Designing a minibinder against a Pigmentiphaga glyoxalase-family protein

An arginine, with a long greasy stem and a positively charged tip, projects from a strand of the target, a Pigmentiphaga protein of the glyoxalase/bleomycin resistance protein/dioxygenase superfamily. An 80-residue binder was modelled against this site. All structures and binding effects here were computed, and however plausible, none was measured.

Target sequence: MYKVRGRRMHSVHMTRHIPTMAQPLLGKLRHISLSVKDIEETARFYEQAFGMFRVRQSSVAVMMSDGVVSLAIISSTKNPNAEEREGLHHMGFLIGEMEDAAERVLGAGAEYHGQINGVGKGPATERKYRDPNGVVFDIVTREHAERVWCLPQIV

Starting binder: SKKLLKKFEKEMDKLEDLQEEYKDEGLFFKSSQGVFYDPNSKNPKQIKIAKQIDKVYDLLFKLKDNGDSKYDDFVEEMFN

A model of the two together, with the target as the first chain:
Amino acid sequence: MYKVRGRRMHSVHMTRHIPTMAQPLLGKLRHISLSVKDIEETARFYEQAFGMFRVRQSSVAVMMSDGVVSLAIISSTKNPNAEEREGLHHMGFLIGEMEDAAERVLGAGAEYHGQINGVGKGPATERKYRDPNGVVFDIVTREHAERVWCLPQIV
Amino acid sequence: SKKLLKKFEKEMDKLEDLQEEYKDEGLFFKSSQGVFYDPNSKNPKQIKIAKQIDKVYDLLFKLKDNGDSKYDDFVEEMFN
Repeated sequence: MYKVRGRRMHSVHMTRHIPTMAQPLLGKLRHISLSVKDIEETARFYEQAFGMFRVRQSSVAVMMSDGVVSLAIISSTKNPNAEEREGLHHMGFLIGEMEDAAERVLGAGAEYHGQINGVGKGPATERKYRDPNGVVFDIVTREHAERVWCLPQIV
Repeated sequence: SKKLLKKFEKEMDKLEDLQEEYKDEGLFFKSSQGVFYDPNSKNPKQIKIAKQIDKVYDLLFKLKDNGDSKYDDFVEEMFN
């Protein structure tokens, strides 16, 4: 049993055999965001259809998970990041180290997203980019994925 | 209106005080998509900060509807 309020043992689902040379975590898709008109009805749909559960919320968003992926349901009209548009909004990738990953995504052709403001707010645990087709994505550290997306030891 | 802005600023100050008082207790979370809380908890502290978070959001969107020039600054604080 994993620790939520007590001692927990062990889970062996976390990793398979790793090659003898350690491989850095380059990135794993772990977050999807949907922009919708009615966040509560949408959250109930994913609860009913797929058994997803709520991990965080407010009146402008419901963050859900299935234990592997974080699904954020944001209000198209109340969340300014939705830009009053509906549909798939962005993706998020868990990475190993922020500066290394930032260099890799830029080197691969990503464009820094003008809304990410790491400049005045210290090192972010989340940074935003556009891929070469303009699709928005975030890169996040493990600390962010564990605390905010509630994706504990799933690698 | 000036009255709405003053009310928002008061409620935002209360939220900031709760965030400082409850820091490291895991009762609120911030991301680029806003400030959030655990909806499953019956902890009175959790309920208190959750209500304050949602009250601040309600007032923020009333400021938007009124075209208040400070809306963008507050959005930056809430949706950083």

Each variant was compared with the parent, the best design up to that point. Mutations always refer to the binder.

(1) Y57F removed the hydroxyl from a second-helix tyrosine lying against target Ser58 and Val60. The model suggested that this enhanced recognition, and the variant became the parent. The ring moved onto target Ser59, while binder Gln33 gained hydrogen bonds to target Ser58 and Asn79. A less polar ring may have settled more easily here.

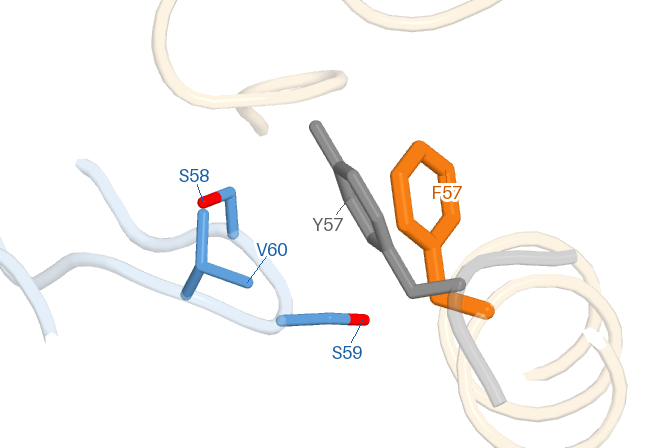
Y57F beside target Ser58, Ser59 and Val60, with the old side chain gray, the new one orange and target residues blue. Each close-up shows one of several predicted models, with close polar atoms joined by dashes; only those that persist from model to model count as bonds in the text.

(2) F29L replaced a loop phenylalanine resting on target Arg56. Given this mutation, the binder was expected to bind far worse. No reliable pose emerged, perhaps because leucine lacks the aromatic face that stacks well against arginine.

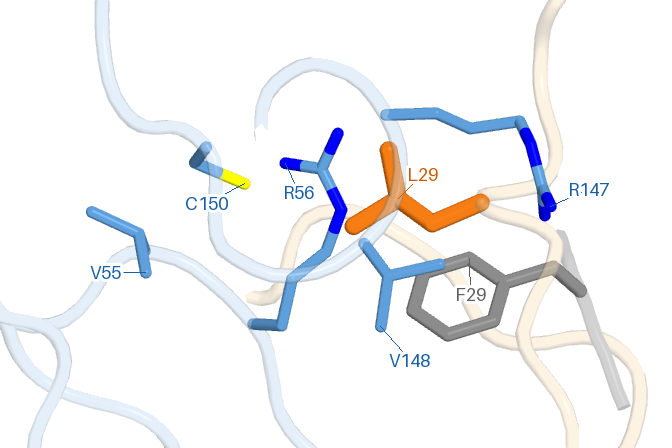
F29L overlaid on the parent's pose, near target Arg56, Arg147 and Val148.

(3) D38R reversed the charge of a loop residue that only grazed target Val55. The predicted grip loosened sharply, and the binder could not be placed with confidence. Repulsion from target Arg54 and Arg56 was a possible cause.

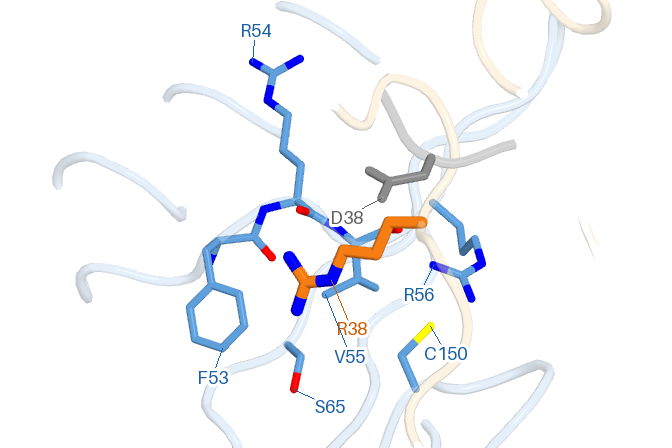
D38R overlaid on the parent's pose, near target Arg54, Val55 and Arg56.

(4) V35A trimmed a loop valine that brushed target Gln57 and Ser58. The model indicated that this hindered recognition. The pose shifted, and Ala35 gained a backbone hydrogen bond to target Ser58 while binder Gln33 lost its own. The branched valine may have helped shape the loop.

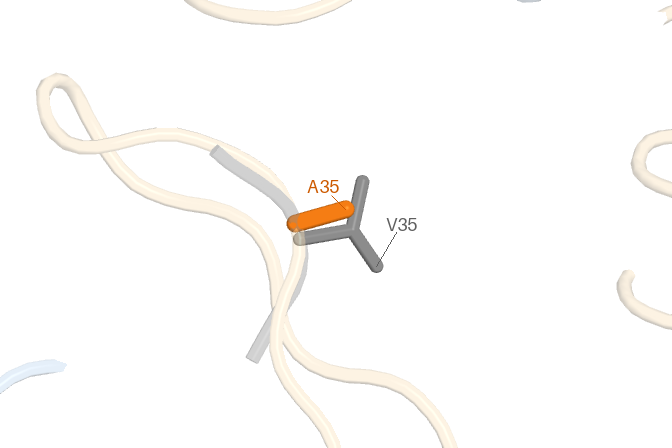
V35A, with the old binder overlaid on the new pose and no target residue close enough to draw.

(5) F79H altered a third-helix ring nestled against target Val60 and Pro80. Binding was predicted to be much weaker, with no dependable pose. Histidine's smaller, polar ring probably suited these nonpolar partners poorly.

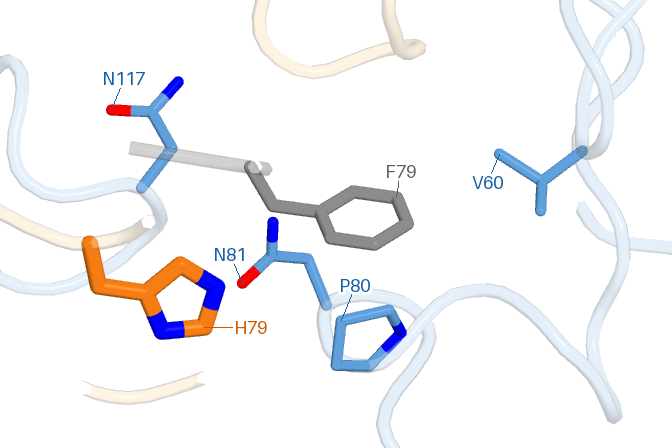
F79H overlaid on the parent's pose, near target Val60 and Pro80.

(6) F36N/Y37D/F57Y changed three rings. Phe36 had covered target Arg56, Gln57, Ser58, Ala61 and Met63, Tyr37 had lain against target Gln57 with their backbones hydrogen-bonded, and Phe57 had touched target Ser59. The modelled grip slackened greatly, leaving no trustworthy pose. Lost packing in the loop was a plausible cause, though blame could not be divided.

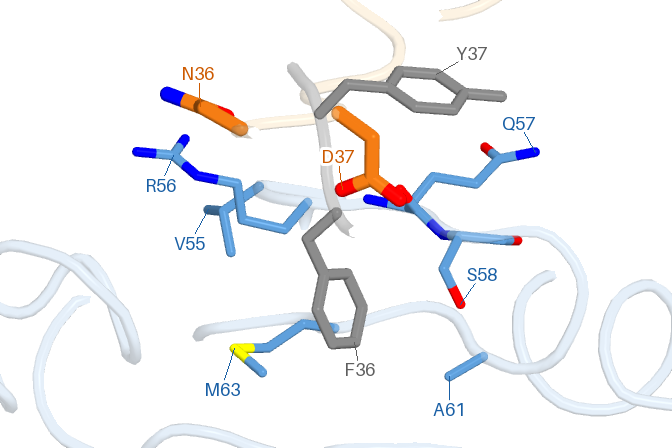
F36N and Y37D overlaid on the parent's pose, near target Arg56, Gln57 and Met63.

(7) F29Q/Y37W put an amide in place of the ring on target Arg56 and enlarged the ring on target Gln57. The model suggested severely impaired recognition and found no convincing pose. Either lost stacking or added bulk could have been responsible.

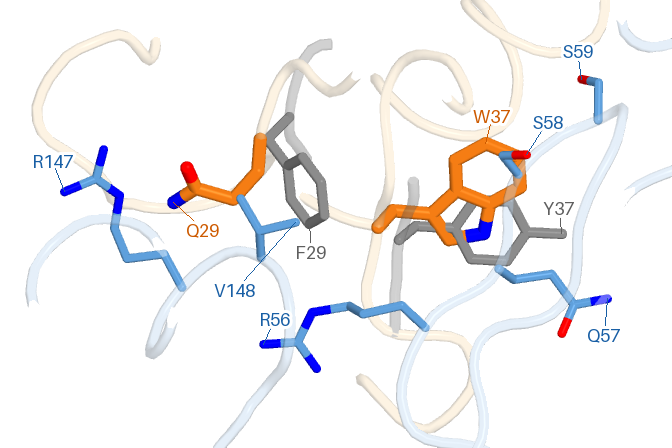
F29Q and Y37W near target Arg56, Gln57 and Arg147.

(8) F61L shrank a second-helix side chain that touched target Val60 and Lys78. This binder was expected to bind far worse. Leucine kept only the Lys78 contact, the pose shifted, and binder Gln33 lost two hydrogen bonds. With this parent's loop, the larger ring seemed to steady the arrangement.

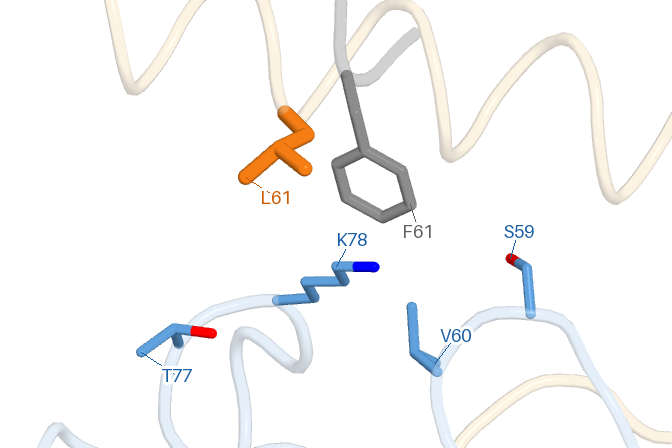
F61L near target Val60 and Lys78.

(9) Y37V/F61D exchanged the ring on target Gln57 for valine and the ring on target Val60 and Lys78 for aspartate. The computed grip weakened drastically, and placement became uncertain. Any attraction between aspartate and lysine apparently failed to repay the loss of two rings.

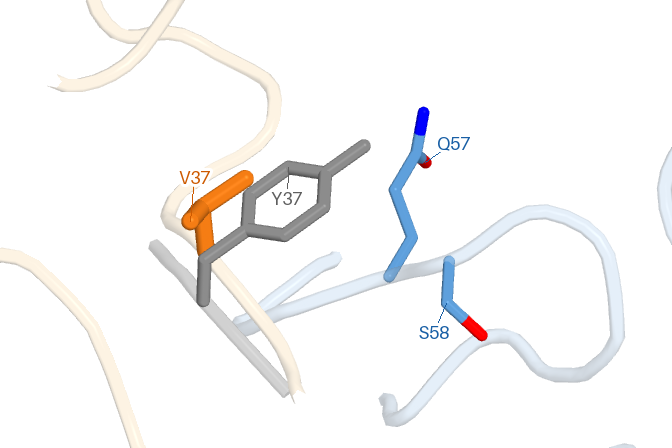
Y37V near target Gln57 and Ser58.

(10) G34W/F36Y/P39W enlarged three loop residues. Gly34 had skimmed target Ser58 and Val60, Phe36 had spanned the patch from target Arg56 to Met63, and Pro39 had rested on target Arg56 and Gln57. Modelled recognition suffered badly, with no credible pose. Crowding was possible, as was distortion of a loop shaped by glycine and proline.

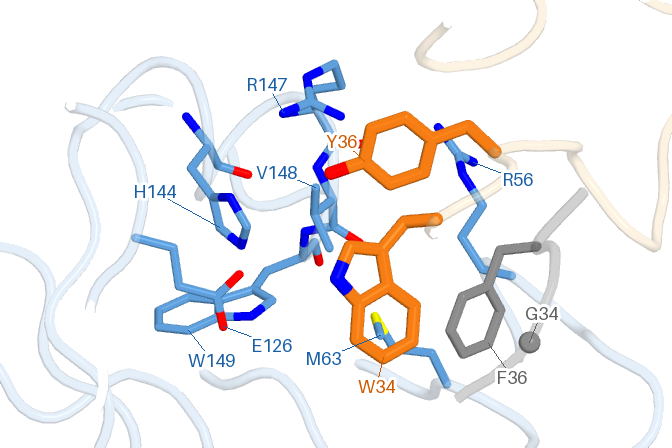
G34W and F36Y overlaid on the parent's pose, near target Arg56, Met63 and Val148.

(11) F36M/Y37R swapped the neighbouring rings over target Arg56 and Gln57 for flexible chains. The binder was predicted to bind much worse and found no settled position. Losing Tyr37 or adding positive charge near target Arg56 might have contributed, but neither was isolated here.

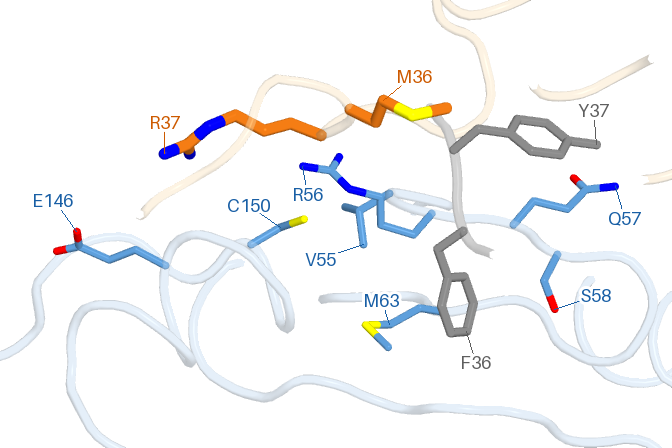
F36M and Y37R overlaid on the parent's pose, near target Arg56, Gln57 and Met63.

(12) Y37F removed only the hydroxyl from the tyrosine on target Gln57. The predicted grip loosened greatly, and no reliable pose remained. The contacts did not explain this, since phenylalanine could in principle offer the same ring packing and backbone hydrogen bond.

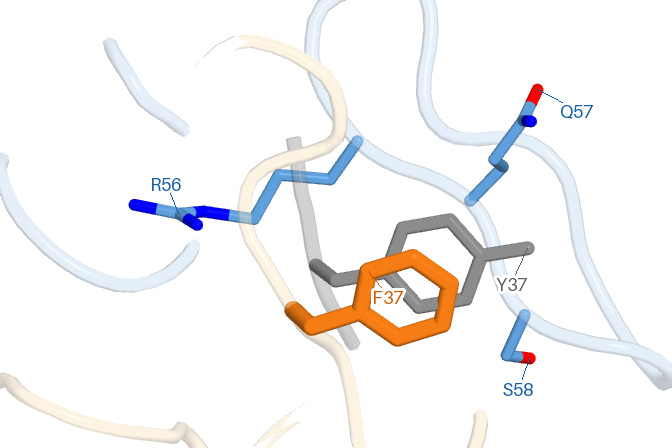
Y37F near target Arg56, Gln57 and Ser58.

(13) F29Y/D54N added a hydroxyl to the ring on target Arg56 and neutralised a second-helix aspartate hydrogen-bonded to target Ser59. The model suggested improved recognition, and this variant became the parent. Tyr29 reached target Arg147 and Val148 as well as Arg56, Asn54 kept the Ser59 bond, and binder Ser32 gained one to target Lys128. Broader ring contact may have helped, although neither mutation was tested alone.

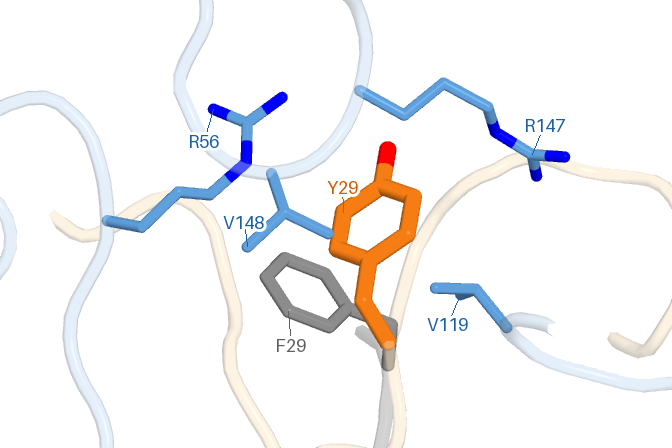
F29Y near target Arg56, Arg147 and Val148.

(14) Q33E/F61L again shrank the ring on target Val60 and Lys78, and charged a loop glutamine that touched target Ile74 and hydrogen-bonded to Ser58 and Asn79. Far poorer binding was expected. Glu33 bonded to target His31 and His90 but lay near the target's acidic Glu126 and Asp138, while Leu61 and binder Phe79 both lost target Val60. Repulsion and thinner packing may have outweighed the new bonds.

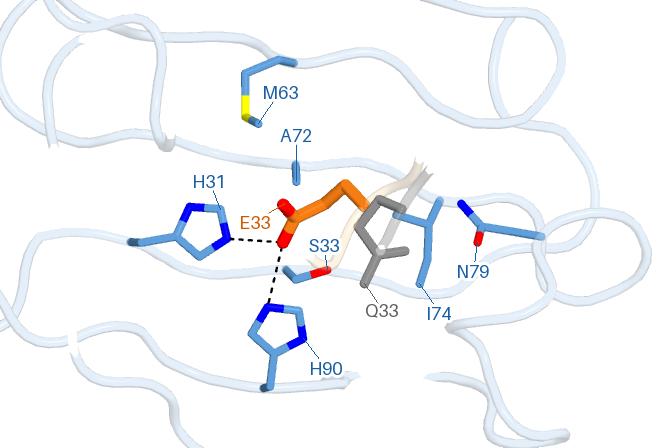
Q33E near target His31, Ile74 and His90.

(15) S31N/Q33D/K64E changed a serine grazing target Ile116 and Glu126, the same glutamine, and a lysine hydrogen-bonded to target Thr77's backbone. The modelled grip weakened sharply. Asn31 touched target Val148, and Asp33 bonded to target His31, Ser33 and His90. However, Glu64 sat near target Glu84, and binder Ser32 lost target Lys128, either of which could have been costly.

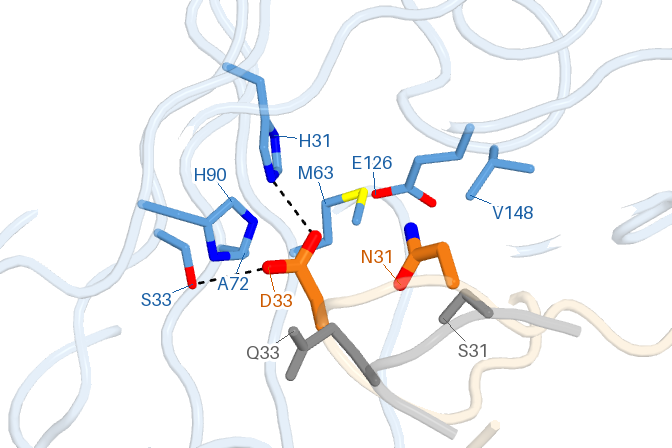
S31N and Q33D near target His31, His90 and Val148.

(16) Q33E/F36L/F61L repeated the mutations of variant 14, at the glutamine by target Ile74 and the ring on target Val60 and Lys78, and also shrank Phe36, which reached from target Arg56 to Met63 and Val148. The model suggested enhanced recognition, making this the parent. Leu36 touched only target Arg56 and Gln57, and Leu61 only Lys78. Glu33 lay against target Met63, Ala72 and Ile74, still near Glu126 but no longer near Asp138. Since F36L alone separated this from variant 14, it made the difference in this background, perhaps by giving Glu33 room.

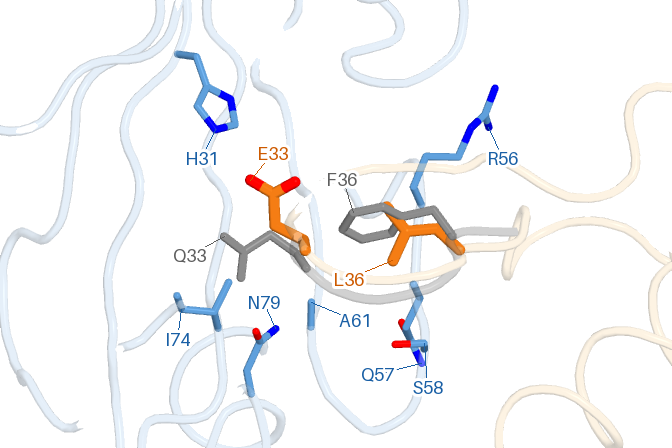
Q33E and F36L near target Arg56, Gln57 and Ile74.

(17) Y29D/V35T/F79T replaced the ring on target Arg56 and Arg147, the valine brushing target Gln57 and Ser58, and the ring on target Val60, Asn79 and Pro80. The binder was predicted to bind far worse, without a dependable pose. Removing both rings probably cost more than charge pairing with the arginines could return.

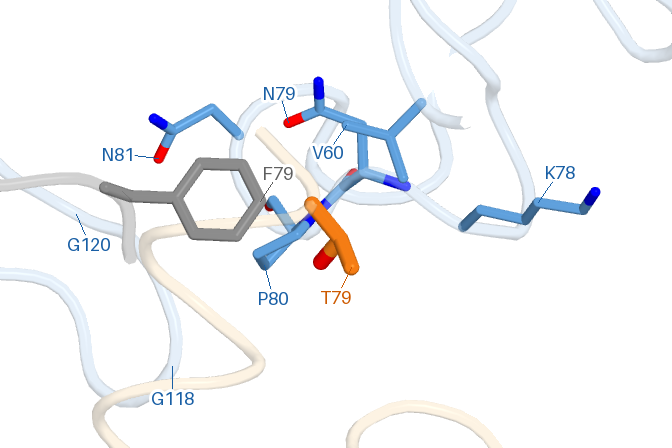
F79T overlaid on the parent's pose, near target Val60, Asn79 and Pro80.

(18) Y29E/N54G/D58V changed the tyrosine on the two target arginines, the asparagine bonded to target Ser59's backbone, and an aspartate skimming that serine. The computed grip loosened greatly, and no convincing pose survived. An acid again seemed a poor substitute for the ring, though glycine may also have destabilised the second helix.

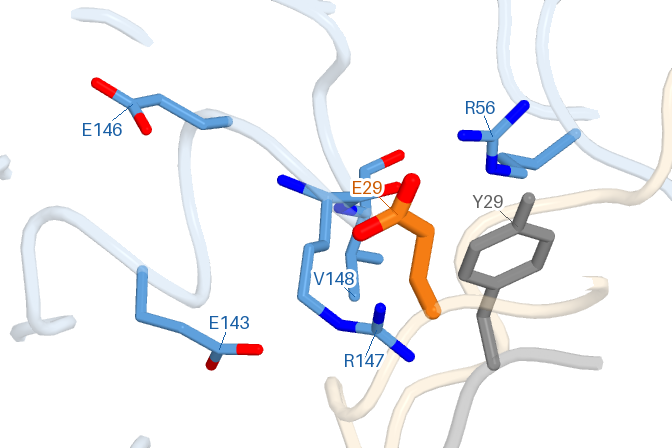
Y29E overlaid on the parent's pose, near target Arg56 and Arg147.

The best design was variant 16, carrying F29Y/Q33E/F36L/D54N/Y57F/F61L. It was predicted to bind far better than the starting binder, with a confidently modelled interface.

Final binder: SKKLLKKFEKEMDKLEDLQEEYKDEGLFYKSSEGVLYDPNSKNPKQIKIAKQINKVFDLLLKLKDNGDSKYDDFVEEMFN

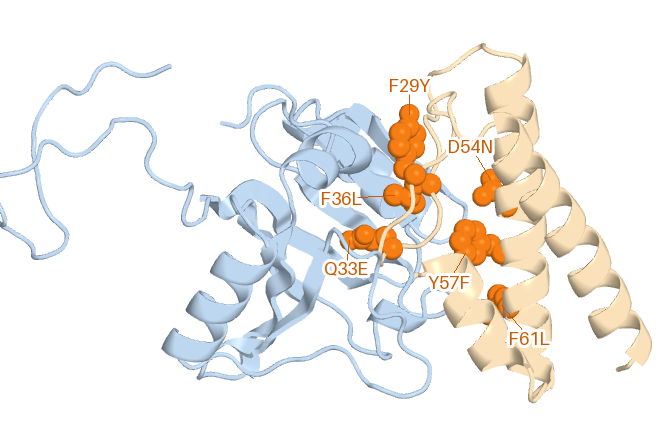
The final complex, with the target pale blue, the binder pale orange and side chains that differ from the start as orange spheres.

The predictions favored aromatic side chains at several binder positions: tyrosine at 29 against target Arg56 and Arg147, phenylalanine at 57 by target Ser58 and Val60, and phenylalanine at 79 on target Val60 and Pro80. Position 37 favored tyrosine specifically, lying along target Gln57 with a backbone hydrogen bond. Polar links completed the modelled interface, from binder Ser32 to target Asn81, Glu126 and Lys128, from binder Asn40 to target Arg54, and from binder Asn54 to target Ser59.

Glutamate at binder position 33 and leucine at 61 were favored only together with leucine at 36, so these are best treated as a set. The predictions argued against non-aromatic residues at 29, polar ones at 79, arginine at 38 and alanine at 35. Less certainly, since the evidence came from combined mutations, they also disfavored tryptophans in the loop and an acid at 64 facing target Glu84.